# Swaps in a nanobody against a DUF2019 domain-containing protein

The target was a DUF2019 domain-containing protein from Bacteroidota.

Target sequence, possibly a single domain: MDKLITDYIELATNHVELLFDGDSKKANKIHKKLMDIVLKIRKDKSLHGLYFDLLENKIITVRMWTAVEFSNTFEEKALRKLIEIEKLDSILSLTAYSLIDSIKKGMIKKVNWIDE

Starting nanobody, numbered sequentially rather than by an antibody scheme: QVQLQESGGGLVQAGGSLRLSCAASGGTKGISVFAWFRQAPGKAREFAAGINVRYDRTDYEDSVKGRFTISRDNAKNTMYLQMNSLKPEDTAVYYCAALVLFFFFRFGFFHFKIYWGKGTQVTVSS

Predicted structure:
Amino acid sequence: MDKLITDYIELATNHVELLFDGDSKKANKIHKKLMDIVLKIRKDKSLHGLYFDLLENKIITVRMWTAVEFSNTFEEKALRKLIEIEKLDSILSLTAYSLIDSIKKGMIKKVNWIDE
Amino acid sequence: QVQLQESGGGLVQAGGSLRLSCAASGGTKGISVFAWFRQAPGKAREFAAGINVRYDRTDYEDSVKGRFTISRDNAKNTMYLQMNSLKPEDTAVYYCAALVLFFFFRFGFFHFKIYWGKGTQVTVSS
């Protein structure tokens, strides 16, 4: 597995732990690093298949980020994944309702930088 | 910047009831989910109940279903946990939590933050 993908997953694991520990300052630092890696993955076409496969990752936040990332291109698949996440008993799964609503209303597509 | 203040904890006999309150202040507009977590002595903090603020969709941990009810006051940034049929196993510090979504529209990503209250002790005696 590519180093950028493995680094992303490792950072996401640390991020979710820090999020629930209440260490927002460290979680924010990790999130900034995640966004930097996302930029590199987006620019490297050879990684996009592996990136899309993260839709099935064991980490719930990775699945949610991946679903939103590909929602403009693969809306039905993204919505199905978010609906699966809704069925989990967690504070993060309850947020999936908000993400589904945003995708269905075209809010992400309209605000998604396509024309901006 | 979200600040959470719990109240309503205390000592109660088994079979009794308590109502916990959580008042949110500060940057509350982005709150997507209110939740209650609890931490029993020597155990990890665990999800007990949650509510999505826009859709009023609720979720409960299996051990509290039918006994606990999460709700919120539409006019206030206040969430409640009605706890009925309390058992000694419910003894824990109860934490209010608020999950905020931050969208980075130019980048096309989003961030989670969880804000925590300081907790309130609930003790259920035999």

All structures and binding effects here are model predictions, and experiments might show otherwise.

## Trial 1: D59S and F110Y

Together, D59S in CDR2 and F110Y in CDR3 were predicted to be neutral, so the starting design remained the running best. Binder Asp59 had sat near the target's similarly charged Asp89, whereas Ser59 hydrogen-bonded to it. Tyr110 kept the phenylalanine's packing against target Met64, Trp65, Val68 and Leu99, but nearby binder Phe107 lost hydrophobic contacts. Gains and losses may have cancelled.

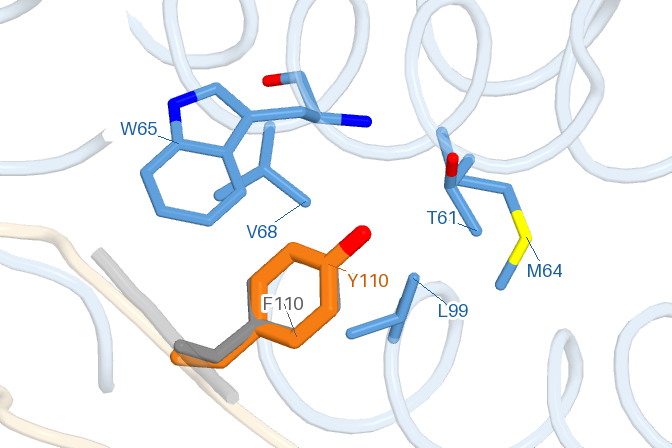
F110Y, with the old side chain in gray, the new in orange, and target residues including Met64, Trp65 and Val68 in blue. Here and below, any dashes link polar atoms that lie close in one sampled model; some don't hold up in repeat predictions, and the text doesn't count them.

## Trial 2: F112L

Predicted affinity was far lower with the CDR3 swap F112L, which was discarded. The binder's Phe112 had nestled among target Leu19, Thr61, Met64, Leu92 and Thr95, while leucine reached only Leu19. Although also hydrophobic, leucine was probably too small to span this pocket.

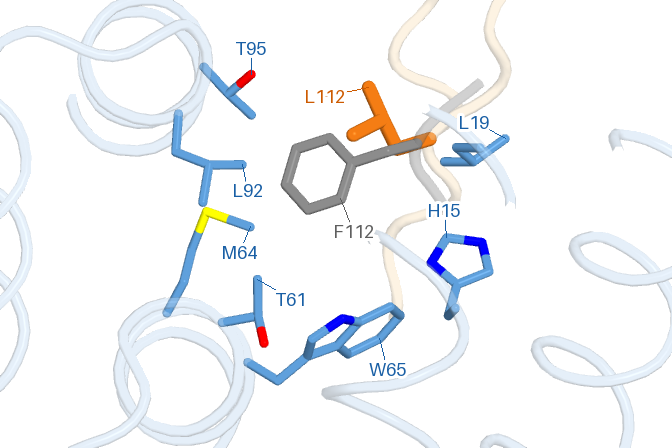
F112L among target residues including Leu19, Thr61, Met64 and Leu92.

## Trial 3: A35G and R106K

Pairing A35G in CDR1 with R106K in CDR3 left predicted affinity about the same, and neither was kept. Binder Ala35 had rested its methyl group on target Ile91, which glycine hardly reached. Neither arginine nor lysine at binder position 106 engaged the target consistently.

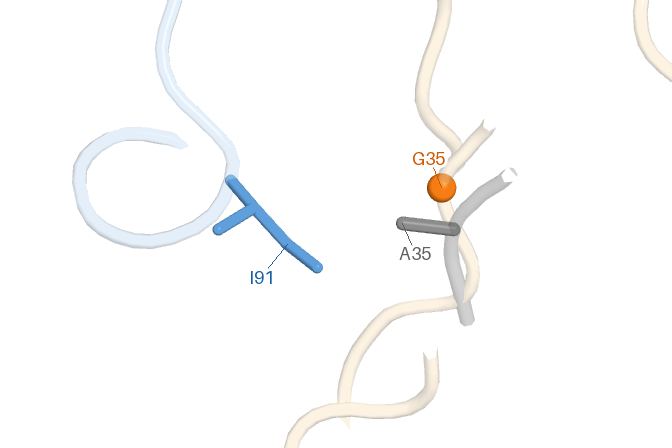
A35G beside target Ile91.

## Trial 4: F110L and H111N

The CDR3 swaps F110L and H111N were predicted to be beneficial and entered the running best. Leu110 preserved the backbone hydrogen bonds to target His31 and Trp65 and still touched Trp65 and Leu99, though no longer Met64 or Val68. Asn111 stayed against His31 but lost the histidine's contacts with target His15 and Asn28.

These local losses did not explain the gain. The loops may have settled better, since binder Ser32 gained a hydrogen bond to target Thr95, and binder Tyr55 and Phe112 met target Ser98 and Trp65, respectively. Neither swap could be credited alone.

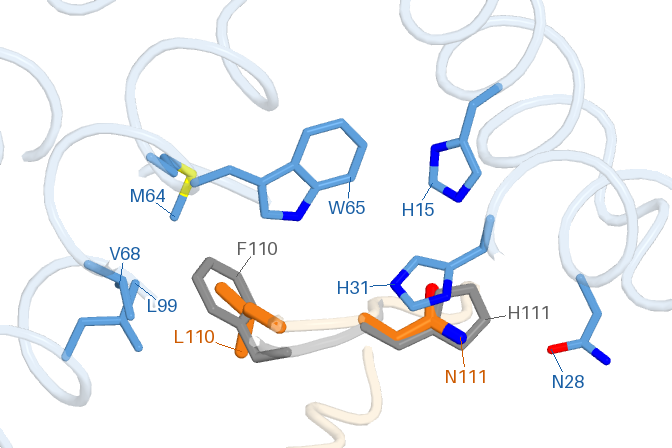
F110L and H111N with target residues including His15, Asn28, His31 and Trp65.

## Trial 5: F112L

On the new running best, F112L was predicted to be deleterious and was dropped. Leucine again held only target Leu19, giving up the ring's contacts with Thr61, Met64, Trp65 and Leu92. Changing its neighbors had apparently not made the ring dispensable.

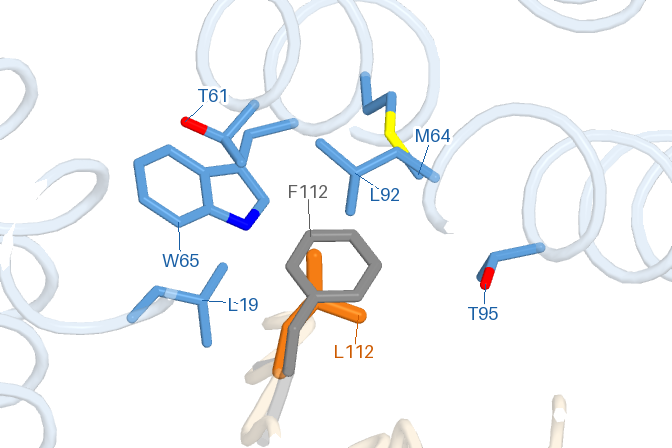
F112L near target Leu19, Met64, Trp65 and Leu92.

## Trial 6: S32F

S32F in CDR1 was predicted to be strongly deleterious and was rejected. The binder's serine had hydrogen-bonded to target Thr95, which a phenylalanine side chain cannot do. The ring may also have crowded the site, but the variant could not be placed reliably on the target, leaving the cause uncertain.

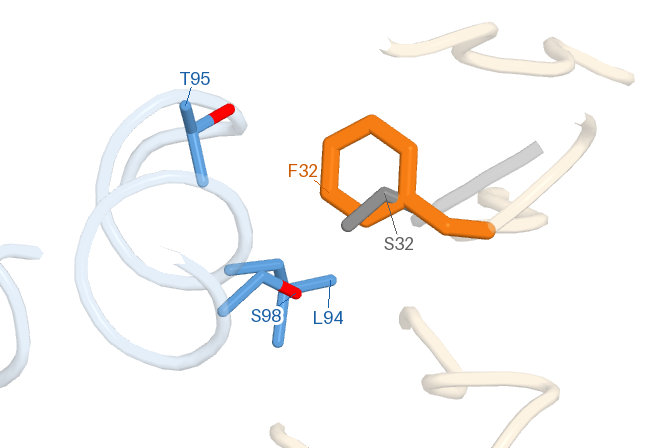
S32F alongside target Leu94, Thr95 and Ser98.

## Trial 7: F112I

With F112I, predicted affinity was much lower, and the running best stood. Isoleucine retained target Met64 and Leu92 but lost Leu19, Thr61 and Trp65. Leucine and isoleucine thus each covered a different part of the pocket, suggesting that bridging it took the broad aromatic ring.

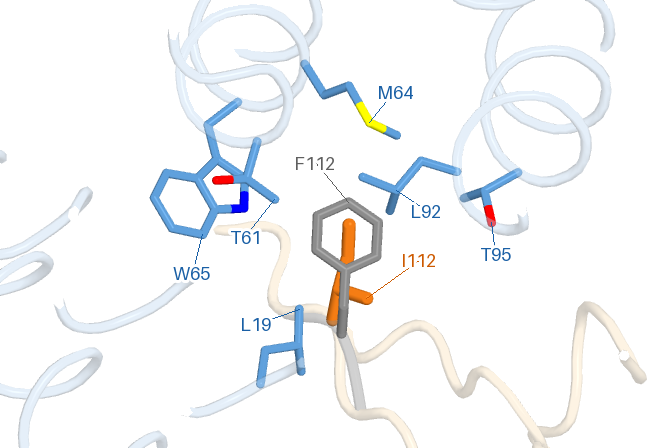
F112I with target Leu19, Thr61, Met64, Trp65 and Leu92.

## Trial 8: A35M

The CDR1 swap A35M gave far lower predicted affinity and was set aside. Methionine still touched target Ile91, but binder Val33 lost its packing against target Ile91 and Thr95. New polar contacts, including a salt bridge from binder Arg54 to target Asp101, did not compensate. Since glycine had been tolerated here, the longer side chain probably wedged closely fitting surfaces apart.

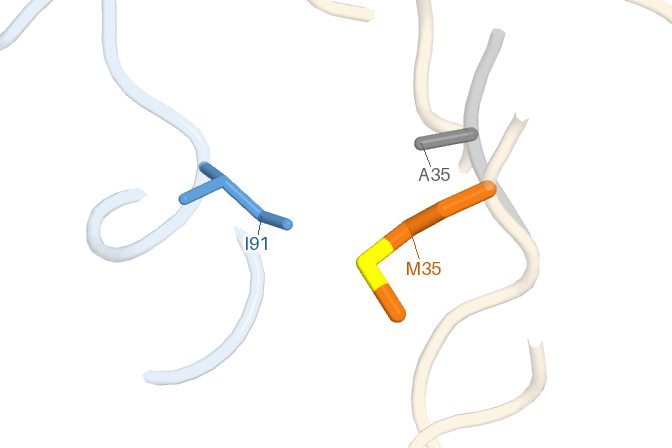
A35M next to target Ile91.

## Trial 9: D59N

Predicted affinity was higher with D59N in CDR2, and the swap was carried forward. Binder Asp59 had lain against target Asp89 and Leu94. Asparagine, similar in size but uncharged and able to donate hydrogen bonds, instead bonded to the target backbone at Lys87 and Leu88.

Relief of charge repulsion probably helped. Serine had also removed the charge in trial 1 without a net gain, but it had bonded differently and had been paired with F110Y.

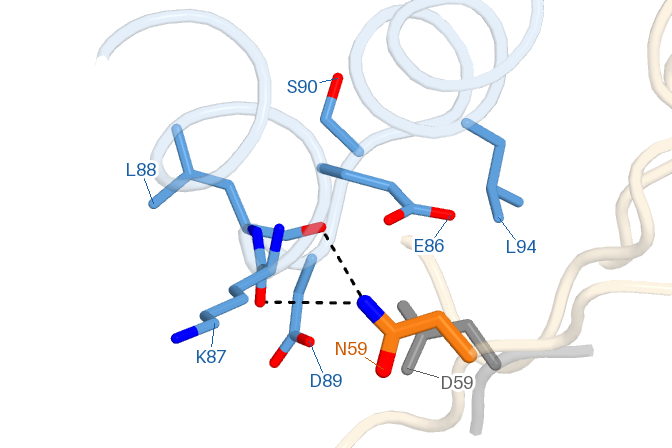
D59N beside target Lys87, Leu88, Asp89 and Leu94.

## Trial 10: F112Y and I114P

Combining F112Y and I114P in CDR3 was predicted to be strongly deleterious, so both were discarded. Binder Phe112 had filled its pocket, and Ile114 had covered target Leu19, Phe20 and Ile91. No dependable bound arrangement emerged for the variant. Burying tyrosine's hydroxyl or constraining the backbone with proline could each have been costly, but the trial could not separate them.

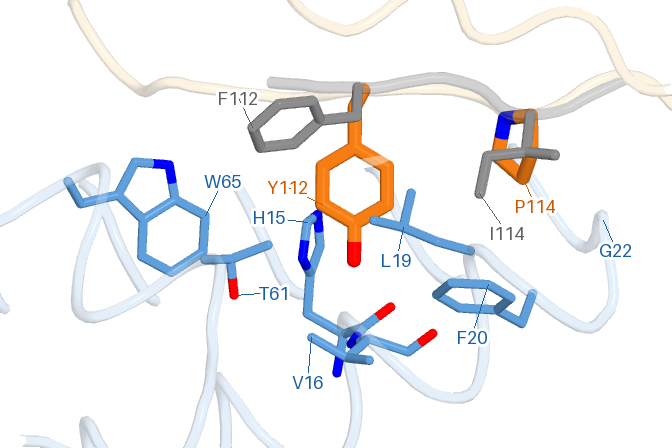
F112Y and I114P, overlaid on the earlier design's pose, near target Leu19, Phe20, Thr61 and Trp65.

## Trial 11: K113E

K113E, a charge reversal in CDR3, was predicted to be beneficial and joined the running best. Glutamate kept the lysine's contact with target Ser24 and added a hydrogen bond to target Asn28, while binder Leu110 reached target Val68. A carboxylate readily accepts hydrogen bonds from an asparagine amide, which may explain why it suited this polar patch.

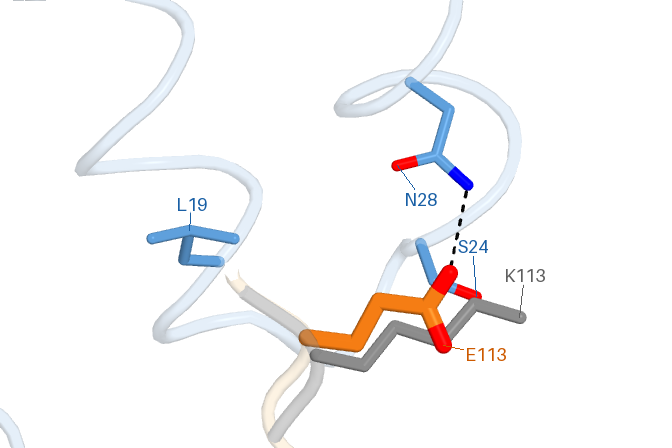
K113E with target Leu19, Ser24 and Asn28.

## Trial 12: F109H

The CDR3 swap F109H was predicted to be neutral and was not retained. Histidine preserved the packing against target His31, Met35 and Trp65, lost Val38, and hydrogen-bonded to His31. The polar gain may have balanced the hydrophobic loss.

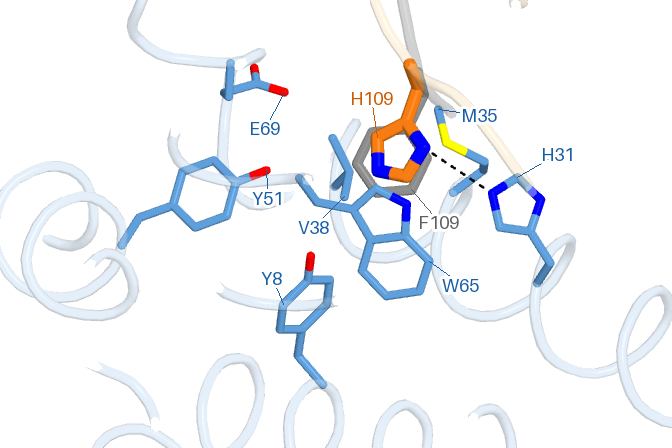
F109H among target residues including His31, Met35, Val38 and Trp65.

## Trial 13: F105P and I114L

Predicted affinity hardly moved with F105P and I114L in CDR3, leaving the running best unchanged. Binder position 105 only grazed target Lys109 with either side chain. Leu114 kept the isoleucine's contacts with target Leu19 and Phe20 and added Ile91, while binder Trp116 lost its packing against Phe20. This hydrophobic patch seemed to accept either aliphatic shape.

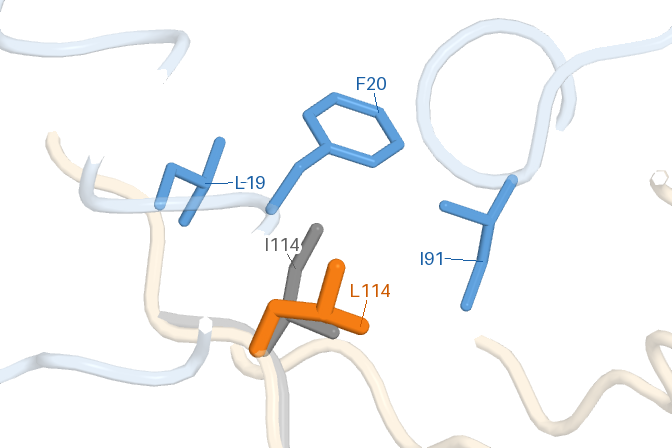
I114L beside target Leu19, Phe20 and Ile91.

## Trial 14: F112L

With Asn59 and Glu113 now in the binder, F112L was predicted to be strongly deleterious and was rejected. Leu112 gained a backbone hydrogen bond to target His15, but its packing again shrank to Leu19. The binder's Leu99 also lost target Leu92 and Thr95, suggesting that the disturbance spread beyond the swapped residue.

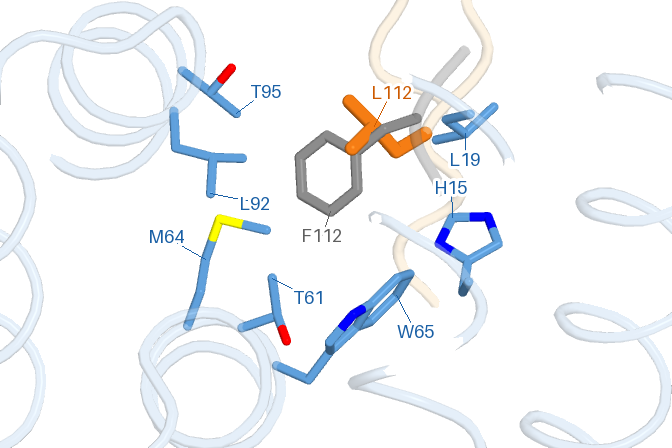
F112L with target residues including His15, Leu19, Leu92 and Thr95.

## Trial 15: F109H and L110F

F109H with the reversion L110F was predicted to be neutral, and neither was adopted. Binder His109 hydrogen-bonded to target His31 and traded contacts with Met35 and Val38 for Glu69. Phe110 kept the backbone hydrogen bonds and regained target Met64. Because F109H alone had also been neutral, leucine and phenylalanine seemed about equally suitable at position 110, hinting that H111N had mattered in trial 4.

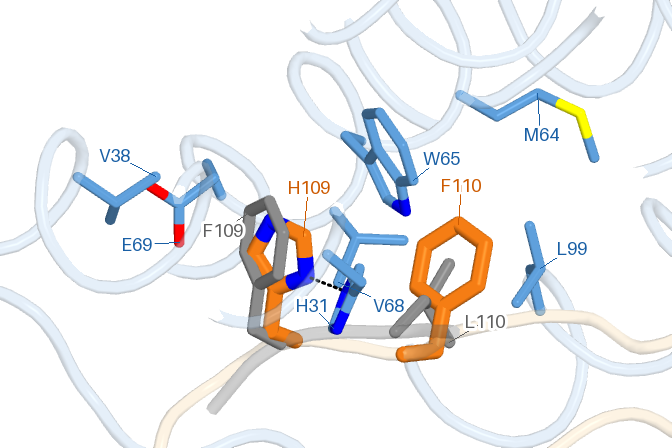
F109H and L110F near target His31, Met64, Trp65 and Glu69.

## Trial 16: N52T and N59D

The CDR2 swaps N52T and N59D lowered predicted affinity and were dropped. Binder Asn52 had hydrogen-bonded to target Ser98 and the backbone of Leu94, whereas threonine merely leaned on Leu94. Asp59 gave up hydrogen bonds to target Leu88 and Asp89 and put negative charge back beside the latter. This agreed with trial 9, although either swap could have contributed.

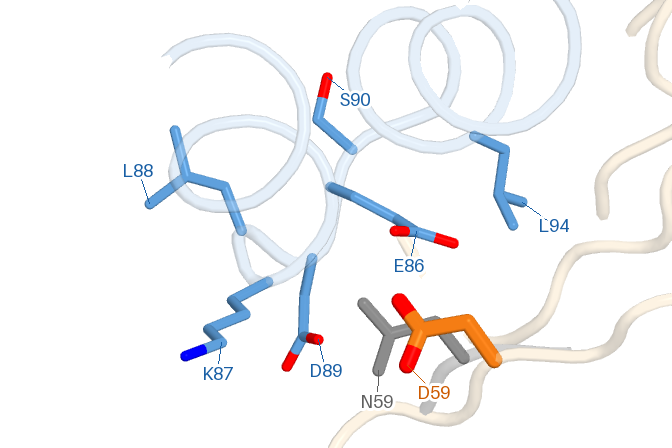
N59D beside target Leu88, Asp89 and Leu94.

## The final design

The overall best design emerged from trial 11 and carried D59N, F110L, H111N and K113E. Its predicted affinity was far higher than the starting nanobody's, and its interface was modelled with confidence.

Final sequence: QVQLQESGGGLVQAGGSLRLSCAASGGTKGISVFAWFRQAPGKAREFAAGINVRYDRTNYEDSVKGRFTISRDNAKNTMYLQMNSLKPEDTAVYYCAALVLFFFFRFGFLNFEIYWGKGTQVTVSS

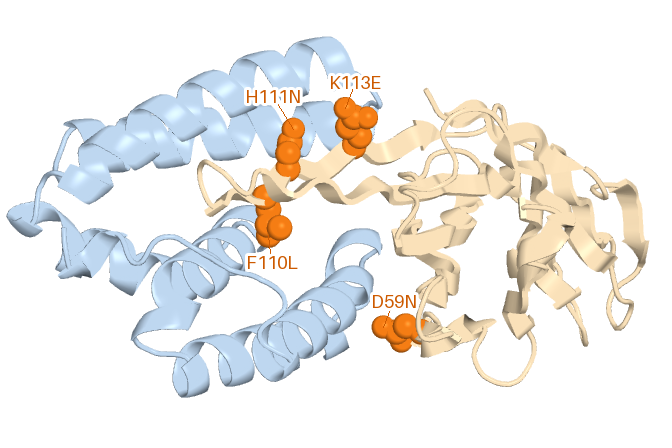
The final complex, with the target in pale blue, the binder in pale orange, and the side chains changed by D59N, F110L, H111N and K113E as orange spheres.

## What this target wants from a binder

The predictions favored a hydrophobic CDR3 anchored by Phe112 among target Leu19, Thr61, Met64, Trp65 and Leu92. Nearby binder positions were more forgiving, accepting phenylalanine or histidine at 109, leucine or phenylalanine at 110, and isoleucine or leucine at 114.

Around that core, they favored hydrogen-bonding side chains: an uncharged asparagine at 59 beside target Asp89, and glutamate at 113 facing target Asn28. Asparagines at binder positions 52 and 111 also belonged to the preferred design, though their support came only from paired swaps. In CDR1, small residues suited position 32 near target Thr95 and position 35 against target Ile91.

The predictions argued against leucine or isoleucine at 112, bulk at 32 or 35, negative charge at 59, and the combination of Tyr112 with Pro114.